Client: The target is a DUF1795 domain-containing protein: MTRLRDLTIALPPRWRRRSDPDHGVLVHARAATLPESGVAPELVLRCAPVDDDLEQWRADAMGELAGQLVGFEVDDEDAFELEGRPVVYARFAHRLGSTDLVSEQWSWLLGGTGITLTGTVAREDYADYCEVFDAVAATFEPGSRAA

The starting minibinder is: NNDGLRGNPEGEFEIEGLEIELPIDSVSAFRRILFELKRRFTYRQYRAIKRRIAFHLRQEERELPPSEIGMEEFIEAAGEAIREVREELREEER

Backbone model:
């Protein structure tokens, strides 16, 4: 049994961090320096109980997002192994007010707990931050236990 | 073309048929190249390209974009990585 307190993720340096465990937010990180767009890039690591398998859970979740987000459009999605662990990846566009956003989401299923990492940035800033999000996702460790 | 980068004076370059507008500073230029790859390939293909770039530059994937590699060396590694991944895709389609 792997406990959530054993997981690790390396966040960008100097980003402002907070948590909200009552709402399943393990980490909410926001860039300290605003890009010219005025939209702070964000990374959010969430957990929630999940009774489904990984792909069904994420398919259902994407359906919910399609009903909730304005201008929702999936640019890419895939299911594969990242650092030896099954992951579902999605990149999608959406809009908040007049601001066009891009989000990238990596999802893992650890026992009965779903973990998602979501990076969000203004579309015009995505080129500057997409590698930051990729680097953070690659550092995810679900916790180590001696085999 | 008079140099190995097949660029133009206005900062536009080509890598394996991909036309890319590059910023002045090298770190931003490398980041722009990686972004253009991510935009033009599926995520799985993009990650494969990135791993091969790291391999050709003798670096870890998490160290990209590099801070001590020349632009020509990076462009050459990216071109080779793109060719290798395109070849793998052709073999998988057989």
């Amino acid at each position: 049994m792997t406990r959530l307190r054993d997981l690790t993720i390396a966040l960008p340096p100097r980003w402002r961090r907070r948590s909200d465990p009552d709402h399943g937010v393990l980490v909410h990180a926001r860039a300290a320096t605003l890009p010219e767009s005025g939209v702070a890039p964000e990374l959010v690591l969430r957990c929630a109980p999940v009774d489904d398998d990984l792909e069904q859970w994420r398919a259902d979740a994407m359906g919910e997002l399609a009903g909730q987000l304005v201008g929702f459009e999936v640019d890419d999605e895939d299911a594969f192994e990242l650092e030896g662990r099954p992951v579902v990846y999605a990149r999608f566009a959406h809009r908040l007010g007049s601001t066009d956003l891009v989000s990238e989401q990596w999802s893992w299923l650890l026992g009965g707990t779903g973990i998602t990492l979501t990076g969000t940035v203004a579309r015009e800033d995505y080129a500057d931050y997409c590698e930051v999000f990729d680097a953070v996702a690659a550092t995810f460790e679900p916790g180590s236990r001696a085999a | 073309n008079n140099d190995g980068l097949r660029g133009n004076p206005e900062g536009e370059f080509e890598i394996e048929g991909l036309e890319i507008e590059l910023p002045i500073d090298s770190v931003s230029a490398f980041r722009r190249i990686l972004f253009e790859l991510k935009r033009r390939f599926t995520y799985r293909q993009y990650r494969a390209i990135k791993r091969r770039i790291a391999f050709h530059l003798r670096q870890e994937e998490r160290e990209l974009p590099p801070s001590e590699i020349g632009m020509e060396e990076f462009i050459e590694a990216a071109g080779e990585a793109i060719r290798e991944v395109r070849e793998e895709l052709r073999e998988e389609e057989r």

Consultant: All structures and changes in binding here are predictions, not measurements.

Client: What do the replacements R31L and K50T do in the first round?

Consultant: They give a predicted loss, so the starting design remains the template, the best so far. Binder Arg31 only grazes target Ala127 and Asp128, while Lys50, in the binder's second helix, forms a salt bridge with target Glu131. Losing that charge pair may matter, but the variant cannot be placed reliably, and neither replacement is isolated.

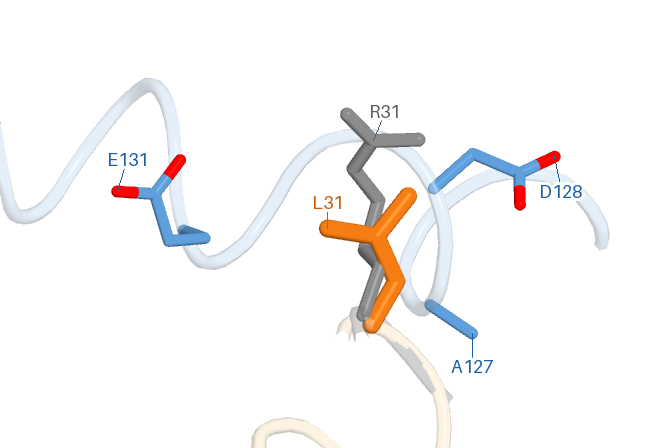
R31L, with the old side chain gray, the new one orange, and target Ala127, Asp128 and Glu131 blue. Throughout, dashed lines are the polar contacts of just the one model drawn; the discussion ignores those that don't recur across predictions.

Client: What about R44S?

Consultant: It is predicted to bind more tightly and becomes the template. In the second helix, arginine pairs with target Asp78 and hydrogen-bonds to the backbone of target Ala79. Serine instead bonds to Asp78 through both side chain and backbone, and rests against target Phe80. Binder Thr42 and Tyr43 also gain hydrogen bonds to Asp78, so the smaller residue probably lets this stretch settle against the target's strand.

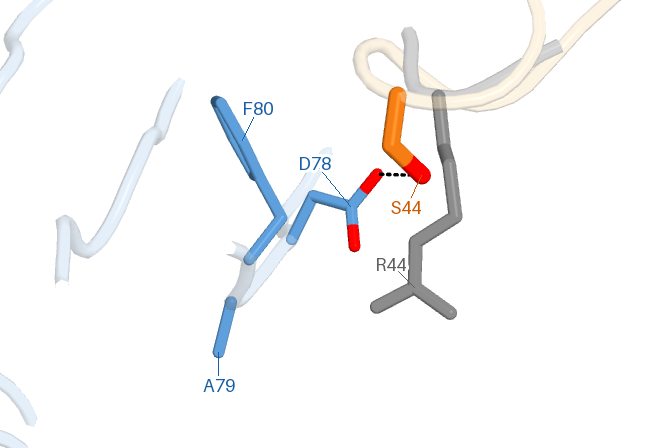
R44S with target Asp78, Ala79 and Phe80.

Client: And L18I, Y46H, R47M and E61W together?

Consultant: A predicted gain, and all four carry forward. Binder Trp61, in a loop, packs against target Asp134 and Ala138, where glutamate had no lasting contact. Binder His46 keeps tyrosine's hydrogen bond to Asp134 but drops the one to target Glu131, and binder Lys50 adds a salt bridge to Asp134. Met47 trades arginine's packing against target Leu82 for a slight touch on Asp134, while binder position 18 stays out of contact. The tryptophan's broad ring plausibly helps, though the credit cannot be divided.

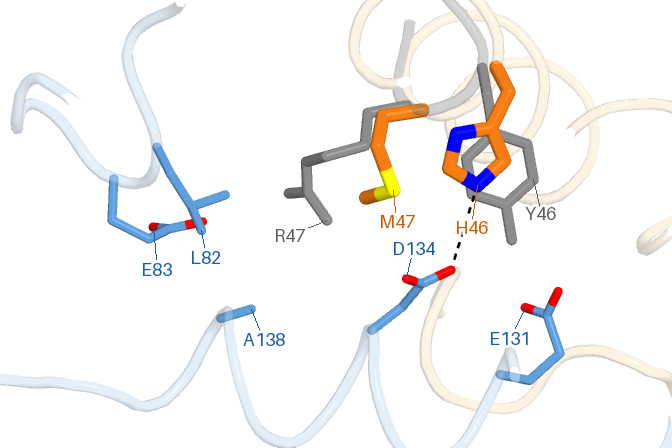
Y46H and R47M with target Leu82, Glu83, Glu131, Asp134 and Ala138.

Client: How do R31Y, F35N, K38V and R51A fare?

Consultant: This variant is expected to be a far weaker binder, with no dependable placement. The template's Lys38, in the first helix, bridges target Glu104 and Asp134 and hydrogen-bonds to target Tyr126, which valine's side chain cannot do. Also removed are binder Phe35's ring, lying on target Tyr126 and Ala127, and binder Arg51's salt bridge to target Glu83. Any of these could contribute.

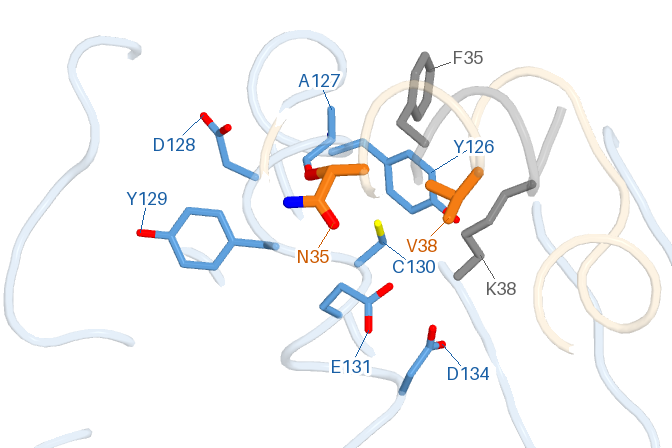
K38V and F35N with target Tyr126, Ala127, Cys130 and Asp134.

Client: What happens with Y43E and K50A?

Consultant: A large predicted loss. Binder Tyr43 nestles against target Phe80, Tyr89 and Trp106, and hydrogen-bonds to target Trp106 and Asp134. Glutamate would put a negative charge near target acids, while alanine removes binder Lys50's two salt bridges. Both seem unfavorable, although the variant's own pose is uncertain.

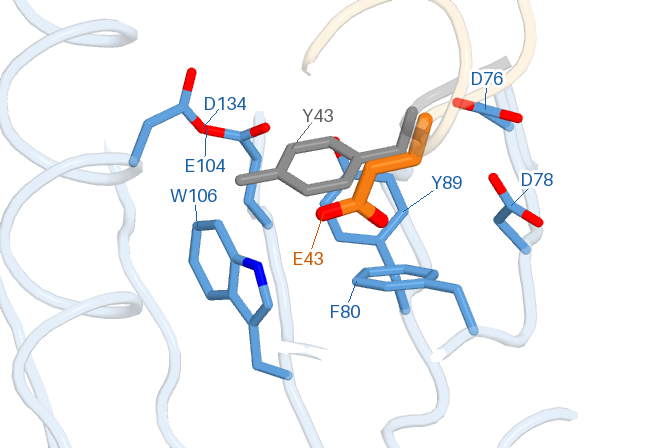
Y43E laid onto the earlier design's pose, with target Phe80, Tyr89, Trp106 and Asp134.

Client: And H46R alone?

Consultant: It is predicted to bind much more weakly. Histidine's hydrogen bond to target Asp134 becomes a salt bridge, which looks favorable, so the contacts do not explain the result.

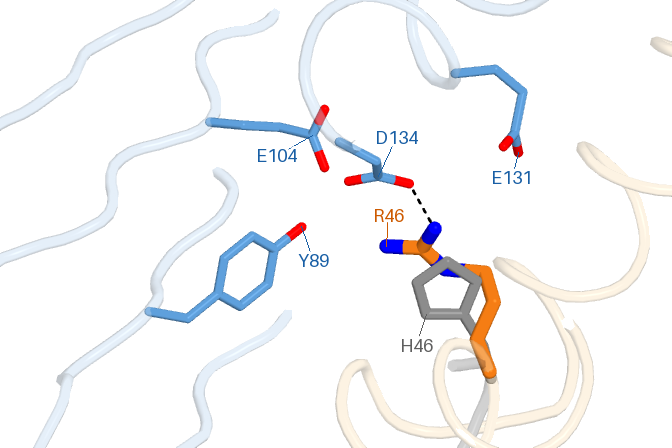
H46R with target Tyr89, Glu104, Glu131 and Asp134.

Client: What does R31V do?

Consultant: This round brings a predicted loss. Arginine, in the first helix, brushes target Ala127 and Asp128; valine brushes only Ala127. A positive charge near Asp128 may be useful, which would also fit the round containing R31L.

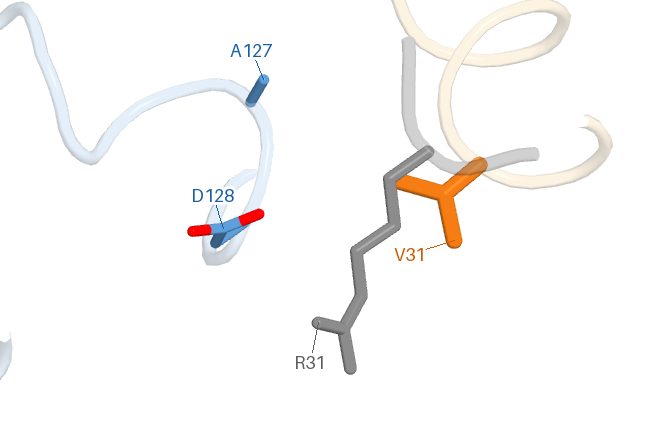
R31V with target Ala127 and Asp128.

Client: How about F41Y, T42N, Y43S and K50M?

Consultant: They are expected to make a much weaker binder, and no trustworthy pose emerges. In the template's loop, Phe41 skims target Asp76 and Thr42 hydrogen-bonds to target Asp78. Losing the binder's Tyr43 ring and Lys50 charge again seems a likelier cause, but the loop replacements could add to it.

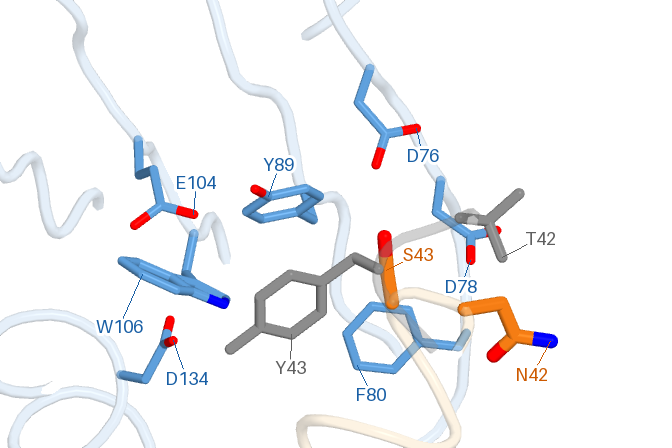
Y43S and T42N with target Asp76, Asp78, Phe80, Tyr89 and Trp106.

Client: And L34F with Y43A?

Consultant: The pair is predicted to bind more weakly. Binder Phe34 lies against target Glu131, as leucine does. Binder Ala43 keeps the backbone hydrogen bonds to target Asp76 and Asp78 and some packing, but no longer reaches target Trp106 or Asp134. Binder Lys38 and His46 each lose a hydrogen bond too. Tyrosine may therefore support its neighbors, though L34F could share the blame.

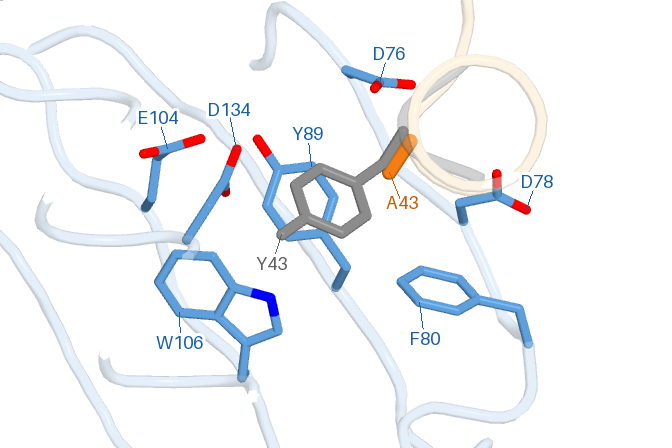
Y43A with target Phe80, Tyr89, Trp106 and Asp134.

Client: What comes of K38Y and M47H?

Consultant: The predicted loss is large, and the variant has no reliable pose. Binder Met47 has just a glancing contact with target Asp134, so the stronger suspect is replacing Lys38 with a bulky, neutral ring beside target Glu104 and Asp134.

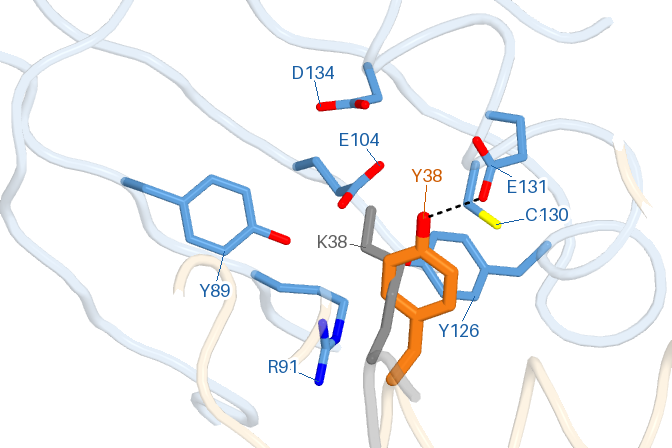
K38Y with target Arg91, Glu104, Tyr126 and Asp134.

Client: What about F35E and Q59L?

Consultant: This is expected to be a stronger binder, and both enter the template. Binder Glu35 packs against target Tyr126 and Ala127 just as phenylalanine does, so a ring seems unnecessary there. Binder loop position 59 makes no lasting contact either way. The contacts leave the gain unexplained.

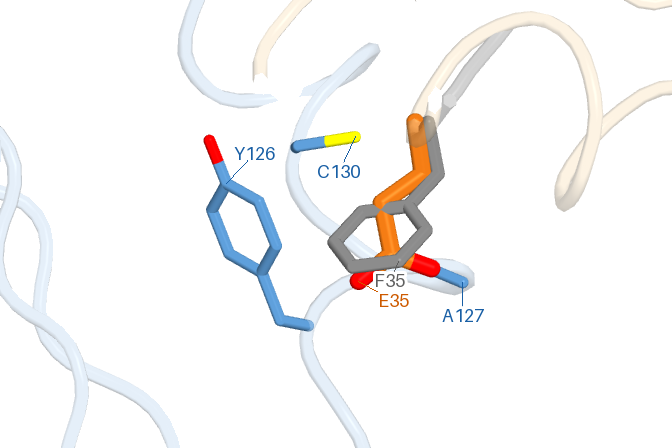
F35E with target Tyr126, Ala127 and Cys130.

Client: And L34V with Y43W?

Consultant: Together they give a predicted loss. Binder Trp43 retains the aromatic packing and reaches target Leu82, but lacks tyrosine's hydrogen bond to target Trp106. Binder Val34 scarcely meets target Glu131, and binder Glu35 leaves target Tyr126. New packing by binder Phe30, Thr42 and Met47 apparently does not compensate; either replacement could be responsible.

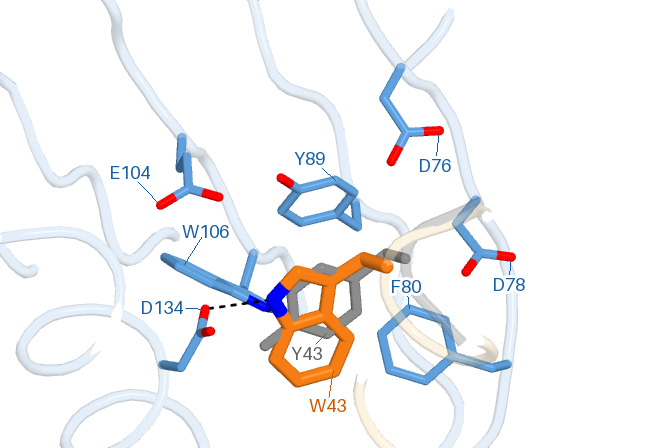
Y43W with target Phe80, Tyr89, Trp106 and Asp134.

Client: How does L34Y fare?

Consultant: It is predicted to bind more weakly. Both side chains rest on target Glu131, so the contacts offer no clear reason; leucine's shape may simply fit better.

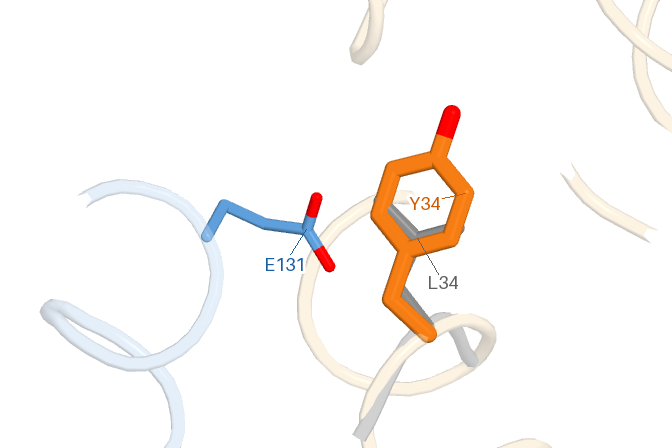
L34Y with target Glu131.

Client: And L34K?

Consultant: A far weaker binder is expected. Lysine does not pair with leucine's neighbor, target Glu131. The binder adopts a different pose, where Lys34 forms a salt bridge with target Asp76 and hydrogen-bonds to the backbone of target Glu77. Leucine's nonpolar packing may help hold the original arrangement.

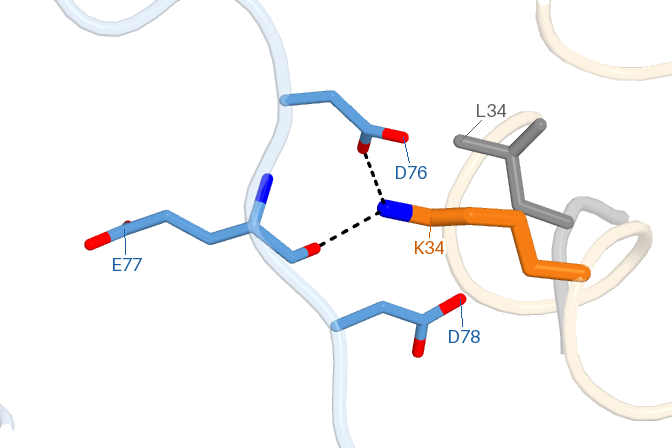
L34K, the old binder laid onto the new pose, with target Asp76, Glu77 and Asp78.

Client: What does P65K do?

Consultant: It causes a large predicted loss. This loop proline only grazes target Glu131, and lysine makes no lasting contact. The pose shifts, with binder Lys50 losing its packing on Glu131 and binder Trp61 its packing on target Ala135. Proline's rigidity may keep the loop in position.

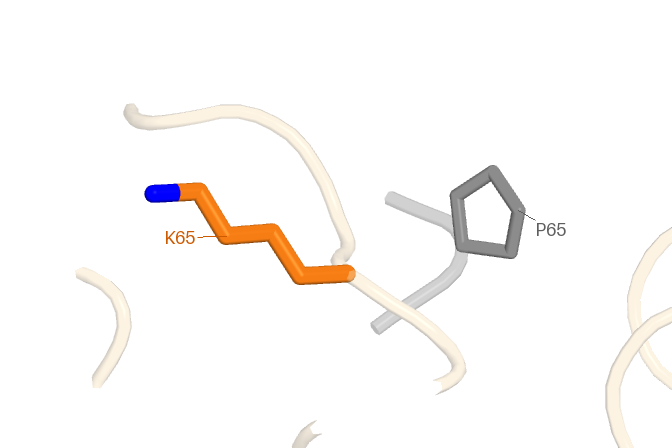
P65K, with the old binder laid onto the new pose.

Client: What about F30Q?

Consultant: It is predicted to bind more tightly and joins the template. Neither residue at this first-helix position steadily touches the target. Elsewhere, binder Arg51 gains a salt bridge with target Glu83, while binder Lys50 loses packing against target Glu131, so the benefit is presumably indirect.

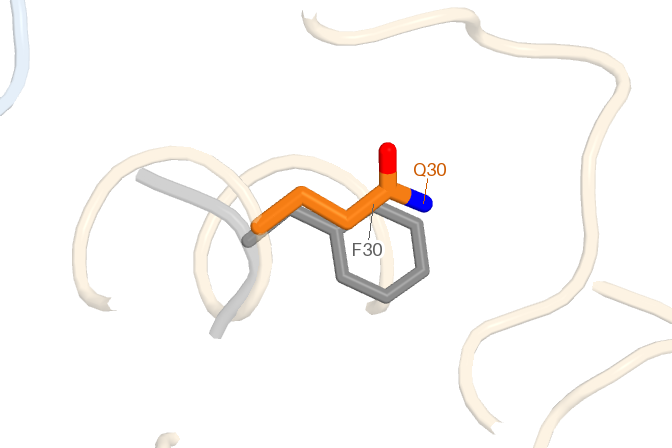
Close-up of F30Q.

Client: And L34I, K38E, Y43E and H46N?

Consultant: Binding is predicted to be far weaker, with no credible pose. The binder's Lys38, Tyr43 and His46 all bond to target Asp134, and two become acids that would probably repel it. Isoleucine may also disturb the packing on target Glu131.

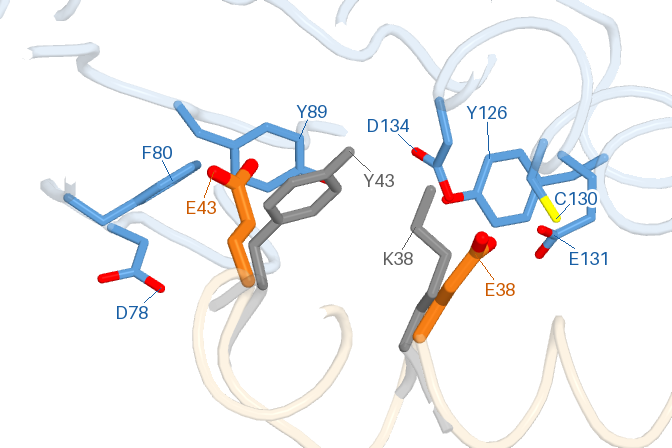
Y43E and K38E laid onto the earlier design's pose, with target Phe80, Tyr89, Tyr126 and Asp134.

Client: Which design is best overall?

Consultant: The template carrying L18I, F30Q, F35E, R44S, Y46H, R47M, Q59L and E61W, which is expected to be a much stronger binder than the start, with a confidently predicted interface.

Its sequence is: NNDGLRGNPEGEFEIEGIEIELPIDSVSAQRRILEELKRRFTYSQHMAIKRRIAFHLRLEWRELPPSEIGMEEFIEAAGEAIREVREELREEER

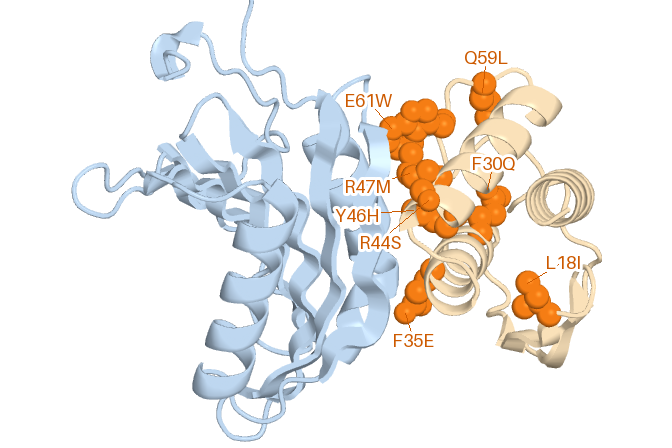
The final complex, with the target pale blue, the binder pale orange, and side chains that differ from the start as orange spheres.

Client: So what does this target want from a binder?

Consultant: The predictions favor an aromatic anchor surrounded by partners for the target's acids. On the binder, that means Tyr43 for packing and hydrogen bonding among the target's aromatic rings, Lys38 for target Glu104 and Asp134, and Lys50 for target Glu131 and Asp134, though these three are only ever replaced alongside other residues. Small hydroxyl side chains at binder positions 42 and 44 suit target Asp78, and histidine at 46 suits Asp134. The binder's Leu34 and Trp61 supply packing, its Arg31 pairs with target Asp128, and its Arg51 and Arg62 pair with target Glu83.

The predictions disfavor acids at binder positions 38 and 43, and replacing its Leu34 or Pro65. They also caution against adding positive charge merely because the site is acidic: H46R, L34K and P65K each give a large predicted loss.